# Fitting a minibinder to a DNA lyase

The binder covers a patch made of loops, some strand and a little helix on a DNA-(apurinic or apyrimidinic site) lyase from Lactobacillaceae. This surface mixes lysines and other polar side chains with nonpolar methionines and prolines, and it takes in the C-terminal end of the chain shown. The binder has 63 residues and meets it with strands and loops.

Target sequence: MRTIGPEPVAEQLTLAYMTATFGKSKKMIKPLLLDQSKIAGIGNIYADETLWMSKIHPMRPANSLTTDEIATLRQNIIDEMAMAIKGHGTTVHSFSTAFGEAGQFQNHLHVYGREGEPCERCGTIIEKIKVAQRGTHFCPLEQRL

Starting binder sequence: MPRLYIGVKDKDGDQVVREASAEKLSDTRARVTFEVDGETRTIEAPIENGRLVDNEDYSFVLQ

Modelled complex:
Amino acid sequence: MRTIGPEPVAEQLTLAYMTATFGKSKKMIKPLLLDQSKIAGIGNIYADETLWMSKIHPMRPANSLTTDEIATLRQNIIDEMAMAIKGHGTTVHSFSTAFGEAGQFQNHLHVYGREGEPCERCGTIIEKIKVAQRGTHFCPLEQRL
Amino acid sequence: MPRLYIGVKDKDGDQVVREASAEKLSDTRARVTFEVDGETRTIEAPIENGRLVDNEDYSFVLQ
């Protein structure tokens, strides 16, 4: 892979980019979020958390996302990255490795590693499945196919 | 009536989701049928605690 996607900051990860890149893809949204050629710096924890914040099931075909879902997902990705960077004092590129390590993730976790616990929004028990060979955590009531 | 979905890799290597049907073969095994790449595919999957068990090749969602 020779290209890296835009950083998850407002001036690079534009709504037009998200719409053009994800709105036409038949692939599941979570594998696309993890693809560094699509968006730089999103690891497994961050993908699960931002999808939960957006109420999008990780197996949703990217082209099934509505305009509102794409806009919400974009904003949640940007906001969560900004909070994480502020807490660490580093750039996005330096921070992408840190998201792979749960002990260095400073934002509150809502689903990651919390299977068997109630969803903080609706009380439904968080589930864990494998998606593209990655442990994937989600709220089955709020994040639907 | 709940619907069964399977996450599976297509011929191009992309992870895709398809609606599937399941036939219980025993308390611990089910036959799962779905269409991918223009073909009907059938697999057997284990059942644990009343749920189809995910593996490296397949993800199951009942909703």

Every structure here is computed, and every effect on binding comes from a calculation on the interface, not from an experiment. Each step makes one or more replacements in the parent, the best design up to that point, and is compared with it.

## 1. Q15E/S59R

Does Q15E/S59R improve predicted binding to the target? No, it makes it worse.

In the parent, the binder's Gln15, on strand 2, forms a backbone-to-backbone hydrogen bond with the target's Met28 and rests against Met28 and Ala132. The binder's Ser59, on strand 6, touches the target's Met59 and hydrogen-bonds to the backbone of its Lys130. The variant has no reliable pose. A charge beside nonpolar residues or a long arginine in a serine's space could be responsible, but the two cannot be separated. The starting design remains the parent.

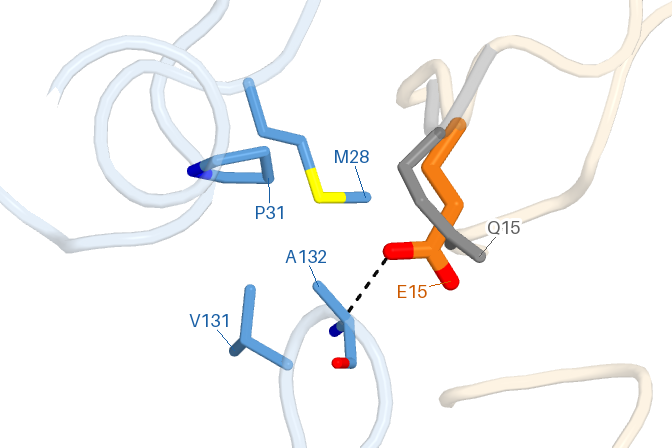
Q15E near the target's Met28, Pro31, Val131 and Ala132, with the old side chain gray, the new one orange and target residues blue. Here and below, any dashes link polar atoms that lie close in one sampled model; the description keeps to bonds found in a majority of the models.

## 2. D10P

Can the D10P variant out-bind the parent in the model? No, it falls far short.

The binder's Asp10, on strand 1, makes a salt bridge with the target's Lys26. Proline removes the charge, lacks a backbone NH and restricts the chain's shape, so it may disturb the strand as well as the pairing. The complex can no longer be modelled with confidence, and Asp10 stays.

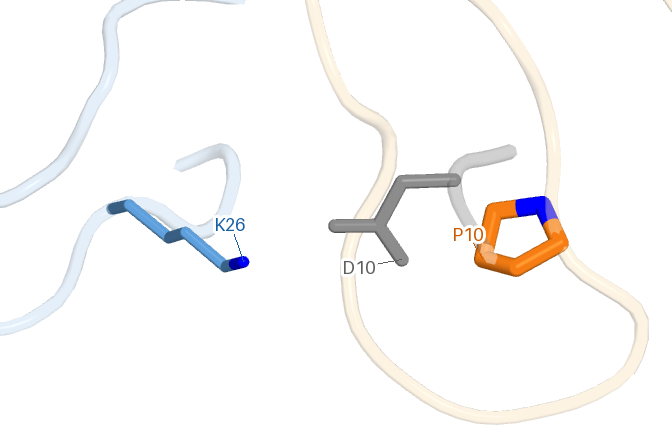
D10P, laid onto the parent's pose, with the target's Lys26.

## 3. Q15L/V17F

Relative to the parent, is Q15L/V17F predicted to be a tighter or a looser binder? Much looser.

Both positions lie on the binder's strand 2, Gln15 against the target's Met28 and Ala132, and Val17 against its Met59 and Pro61. Nonpolar replacements seem a natural match for such neighbours, yet no dependable pose emerges. Shape may be the obstacle, since phenylalanine needs much more room than valine, though either change could be at fault. Neither is kept.

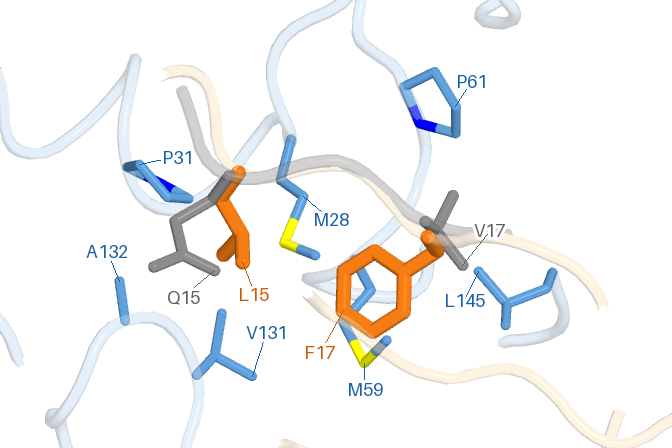
Q15L/V17F on the parent's pose, among target residues including Met28, Met59, Pro61 and Ala132.

## 4. V17A/S59D

What is the computed verdict on V17A/S59D: tighter, looser or the same? Far looser.

The binder's Val17 and Ser59 both touch the target's Met59. Alanine offers it less nonpolar surface, while aspartate brings a charge next to it and, unlike serine, cannot ordinarily donate a side-chain hydrogen bond to the target's backbone. Either could explain why the variant cannot be placed with confidence. The parent is unchanged.

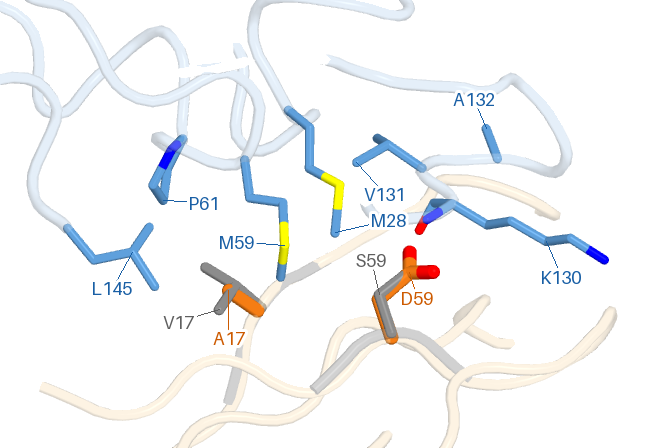
V17A/S59D superimposed on the parent's pose, with target residues including Met59, Pro61 and Lys130.

## 5. Q15I/V61N

Does Q15I/V61N improve the expected binding? No, it makes it much worse.

The binder's Val61, on strand 6, nestles against the target's Met59 and Leu145, where a polar asparagine would probably be a poor match. Isoleucine meanwhile puts a branch close to the binder's backbone where it pairs with the target's Met28. The model finds no convincing arrangement, and this step alone cannot divide the blame. Both replacements are dropped.

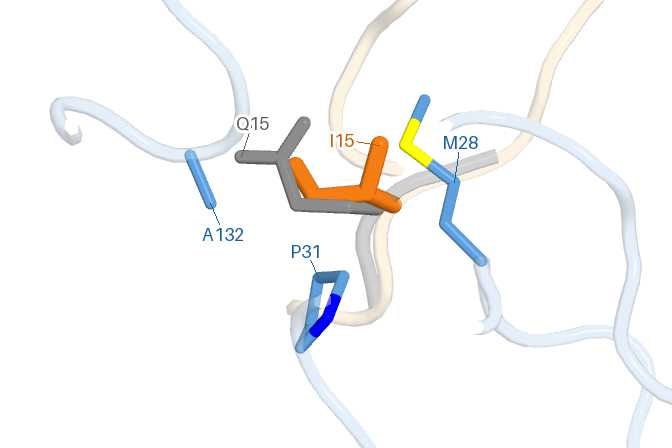
Q15I, set onto the parent's pose, beside the target's Met28, Pro31 and Ala132.

## 6. Y5W

Can the Y5W variant be expected to out-bind the parent? No, it roughly ties.

On the binder's strand 1, tryptophan lies against the target's Leu145 just as tyrosine does, so either ring seems able to cover this leucine. Elsewhere, the binder's Gln63 gains hydrogen bonds to the backbone of the target's Pro140 and Gln143 but gives up its packing against Leu145. These changes may offset each other. The parent keeps Tyr5.

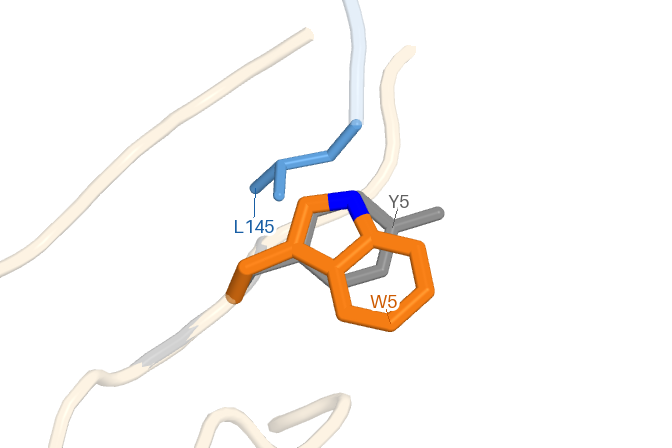
Y5W next to the target's Leu145.

## 7. G7V

Compared with the parent, is G7V modelled as a tighter or a looser binder? Looser.

The binder's Gly7, on strand 1, only grazes the target's Met28 and Met59. Valine does pack against Met59, but the pose shifts, and the binder's Gln15 loses both its backbone hydrogen bond to Met28 and its packing against Met28 and Ala132. The added bulk apparently costs more than its new contact is worth. Glycine is retained.

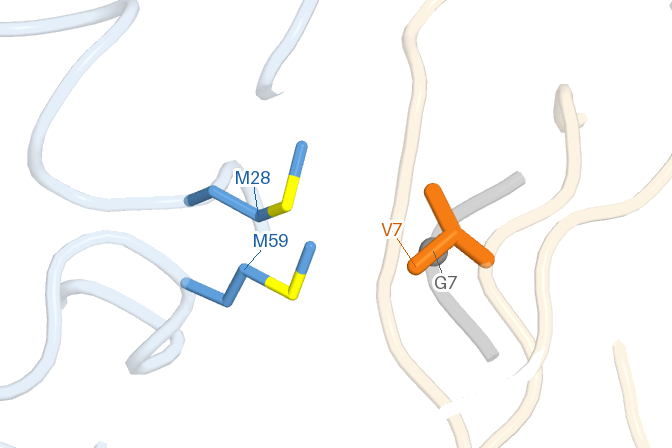
G7V with the target's Met28 and Met59.

## 8. Q63F

What does the prediction say of Q63F: tighter, looser or the same? Much looser.

Gln63, the binder's C-terminal residue, lies along the target's Arg144 and Leu145 and hydrogen-bonds to the backbone of Leu145. Phenylalanine is bulkier and has no side-chain group for hydrogen bonding, which may be why it yields no trustworthy pose. Gln63 stays.

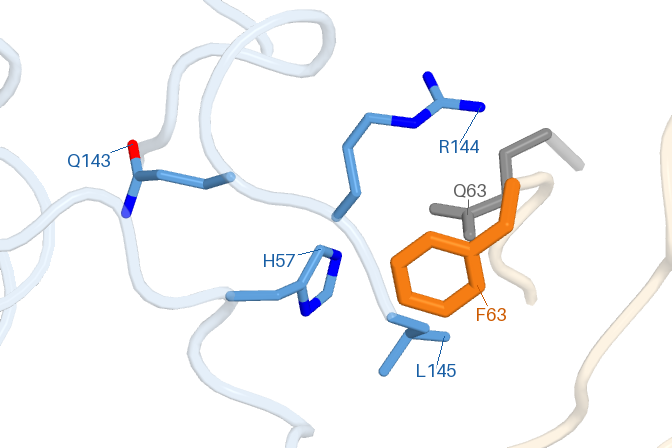
Q63F, laid onto the parent's pose, near the target's His57, Gln143, Arg144 and Leu145.

## 9. Q15I

Does Q15I on its own improve computed binding? No, it makes it far worse.

The parent's contacts from Gln15 to the target's Met28 and Ala132 give way to an uncertain pose. This replacement is thus enough to produce a loss like that in step 5, leaving the effect of V61N unknown. Isoleucine usually suits strands, so the trouble may be local fit: it branches at the beta carbon, next to the backbone, where glutamine is slender. It is not adopted.

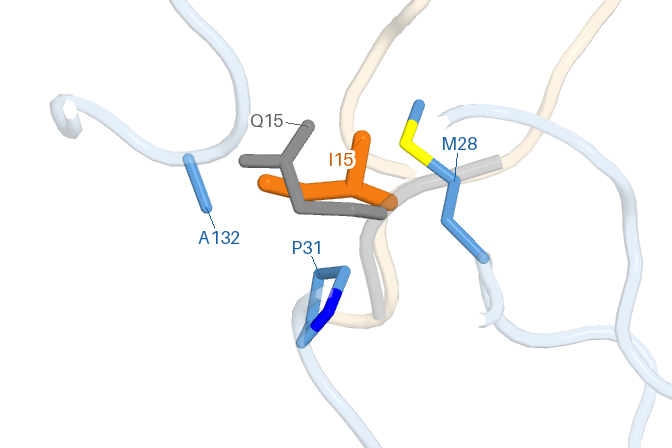
Q15I with the target's Met28, Pro31 and Ala132.

## 10. E56V/Q63D

Is the E56V/Q63D variant predicted to out-bind the parent? No, it falls short.

The binder's Glu56, in a loop, leans on the target's Gln133, and valine removes its charge and polarity. Aspartate at binder position 63 is shorter than glutamine and lacks an amide to donate to the target's backbone around Leu145. With no secure pose and both changes made together, the cause remains open. Neither carries forward.

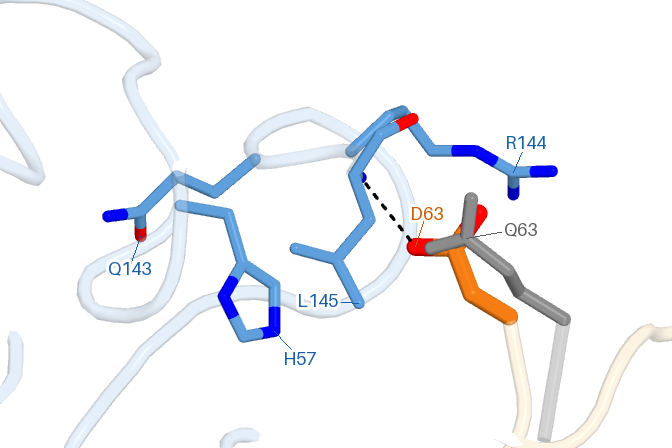
Q63D near the target's His57, Gln143, Arg144 and Leu145.

## 11. E56D

Against the parent, is E56D expected to bind more tightly or more loosely? More tightly.

The binder's Asp56 keeps the contact that glutamate makes with the target's Gln133 and adds a salt bridge to its Lys130. The charge is unchanged, so the shorter side chain probably places it better. The binder's Asp54 loses its hydrogen bond to the Lys130 backbone, evidently an affordable trade. The E56D variant becomes the parent.

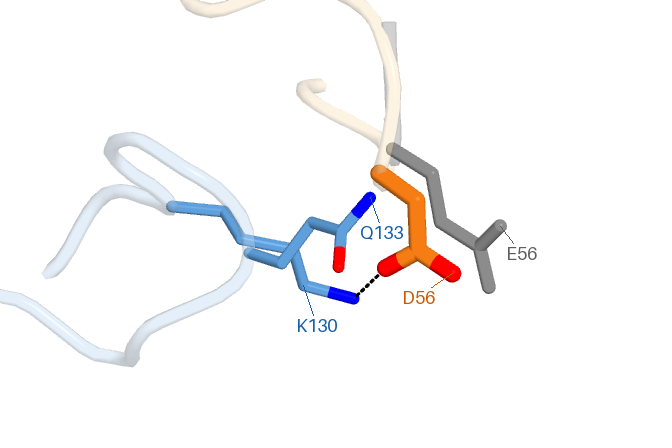
E56D with the target's Lys130 and Gln133.

## 12. V8Y/Q63V

How does the model judge V8Y/Q63V: tighter, looser or the same? Far looser.

The binder's Val8, on strand 1, only brushes the target's Met28, and tyrosine adds a large ring there. Valine in place of the binder's Gln63 offers no polar side chain to the target's Arg144 and Leu145 region. No credible pose results. The loss resembles that of Q63F, but the tyrosine may contribute too. Both are discarded.

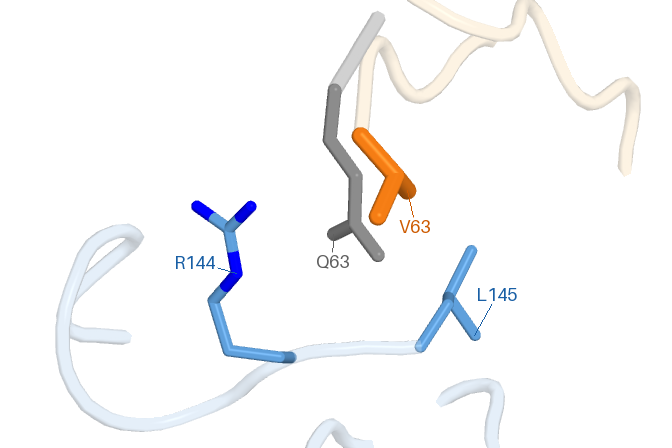
Q63V, overlaid on the parent's pose, beside the target's Arg144 and Leu145.

## 13. Q15V

Does Q15V strengthen predicted binding? No, it weakens it greatly.

In this parent, the binder's Gln15 touches the target's Pro31 as well as Met28 and Ala132, and still pairs with the Met28 backbone. With valine, the binder's placement becomes doubtful. Like isoleucine, valine is beta-branched and shorter than glutamine, suggesting that this site needs reach or a slim base. The parent stands.

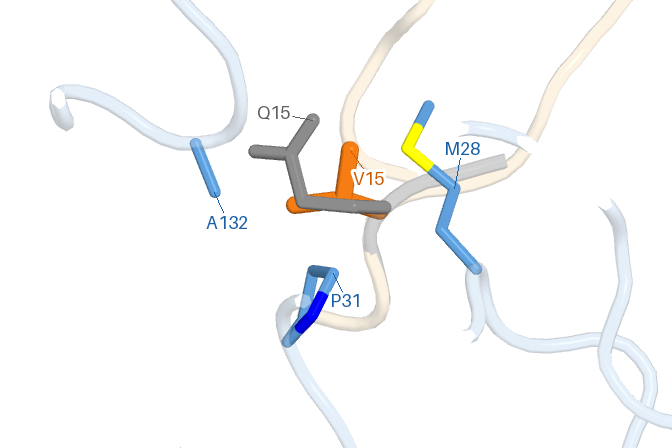
Q15V alongside the target's Met28, Pro31 and Ala132.

## 14. V17Y

Can the V17Y variant beat the parent in computed binding? No, it falls far behind.

The binder's Val17 fits against the target's Met59 and Pro61, whereas tyrosine leaves no well-defined complex. A large ring probably crowds this spot. That would also fit the phenylalanine in step 3, although that came with another change. Val17 is kept.

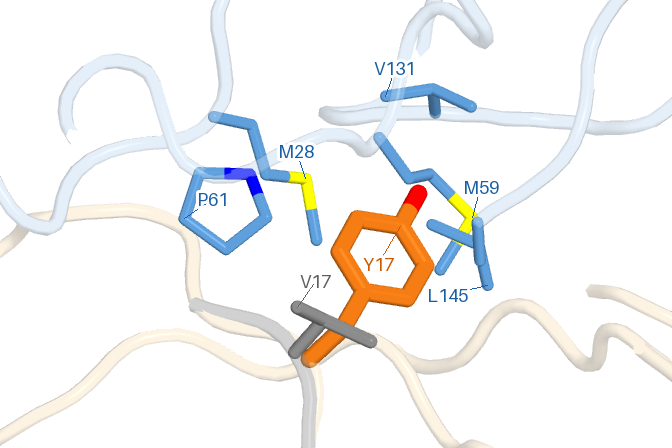
V17Y on the parent's pose, with target residues including Met28, Met59 and Pro61.

## 15. Y5W/D54S

Relative to the parent, is Y5W/D54S a tighter or a looser binder in the prediction? Much tighter.

The binder's Trp5 takes over tyrosine's contact with the target's Leu145. In the binder's loop, Asp54 packs against the target's Ile129, whereas Ser54 only skims Ile129 and Lys130. As in step 6, the binder's Gln63 trades packing on Leu145 for hydrogen bonds to the backbone of the target's Pro140 and Gln143, and here its own backbone also bonds to the target's Arg144.

The contacts do not readily explain so large a gain. Y5W alone is neutral in an earlier parent and D54S is never tried alone, so the credit belongs to the pair. Both join E56D in the new parent.

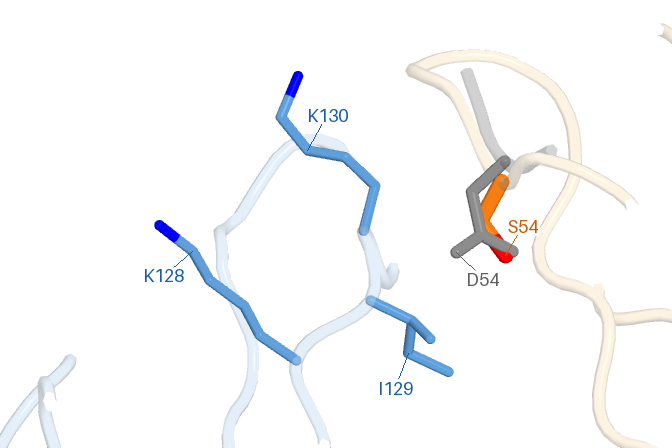
D54S near the target's Lys128, Ile129 and Lys130.

## 16. Q15W

What is the predicted verdict on Q15W: tighter, looser or the same? Tighter.

The binder's Trp15 preserves the backbone hydrogen bond to the target's Met28 and the packing against Met28, Pro31 and Ala132, and extends to Gln133. The binder's Ser59 also gains contact with the target's Val131. Like glutamine, tryptophan is unbranched at the beta carbon and reaches well out from the strand, which may let its broad ring cover a surface that isoleucine and valine fit poorly. Q15W is carried forward.

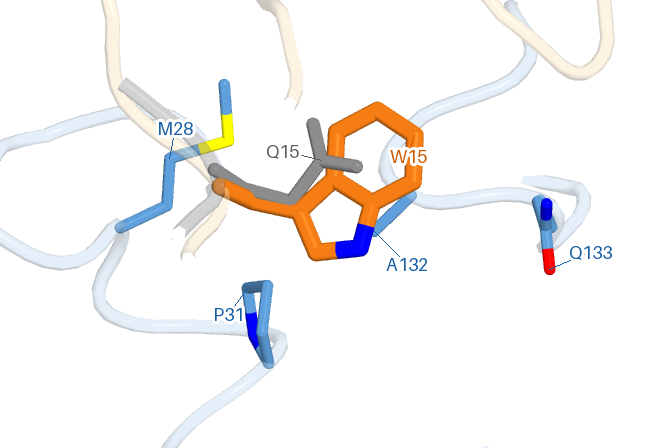
Q15W with the target's Met28, Pro31, Ala132 and Gln133.

## The resulting design

The best design overall carries Y5W/Q15W/D54S/E56D. It is predicted to bind far better than the starting design, with a confidently modelled interface.

Final binder sequence: MPRLWIGVKDKDGDWVVREASAEKLSDTRARVTFEVDGETRTIEAPIENGRLVSNDDYSFVLQ

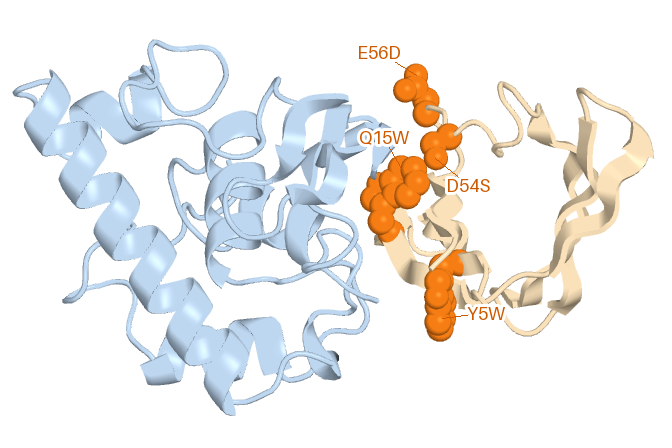
The whole final complex, with the target pale blue, the binder pale orange and side chains that differ from the start as orange spheres.

## What does this target want from a binder?

The predictions favor a strand that pairs with the backbone of the target's Met28, with a far-reaching side chain at binder position 15, preferably tryptophan, spread over the target's Met28, Pro31, Ala132 and Gln133. Around the target's Met59, Pro61 and Leu145, they favor the binder's compact Val17, Ser59 and Val61, though the last two are only varied alongside other changes. An aromatic ring at binder position 5 covers Leu145.

Among polar contacts, they favor Asp56 for the target's Lys130 and Gln63 for the backbone near the target's C-terminus. The binder's Asp10, Asp14 and Arg51 keep salt bridges to the target's Lys26, Lys27 and Glu127 respectively, though the last two pairings go untested. Ser54 is favored together with Trp5.

The binder replacements to avoid, as modelled, are isoleucine or valine at 15, valine at 7, proline at 10, and a bulky ring such as tyrosine at 17 or phenylalanine at 63.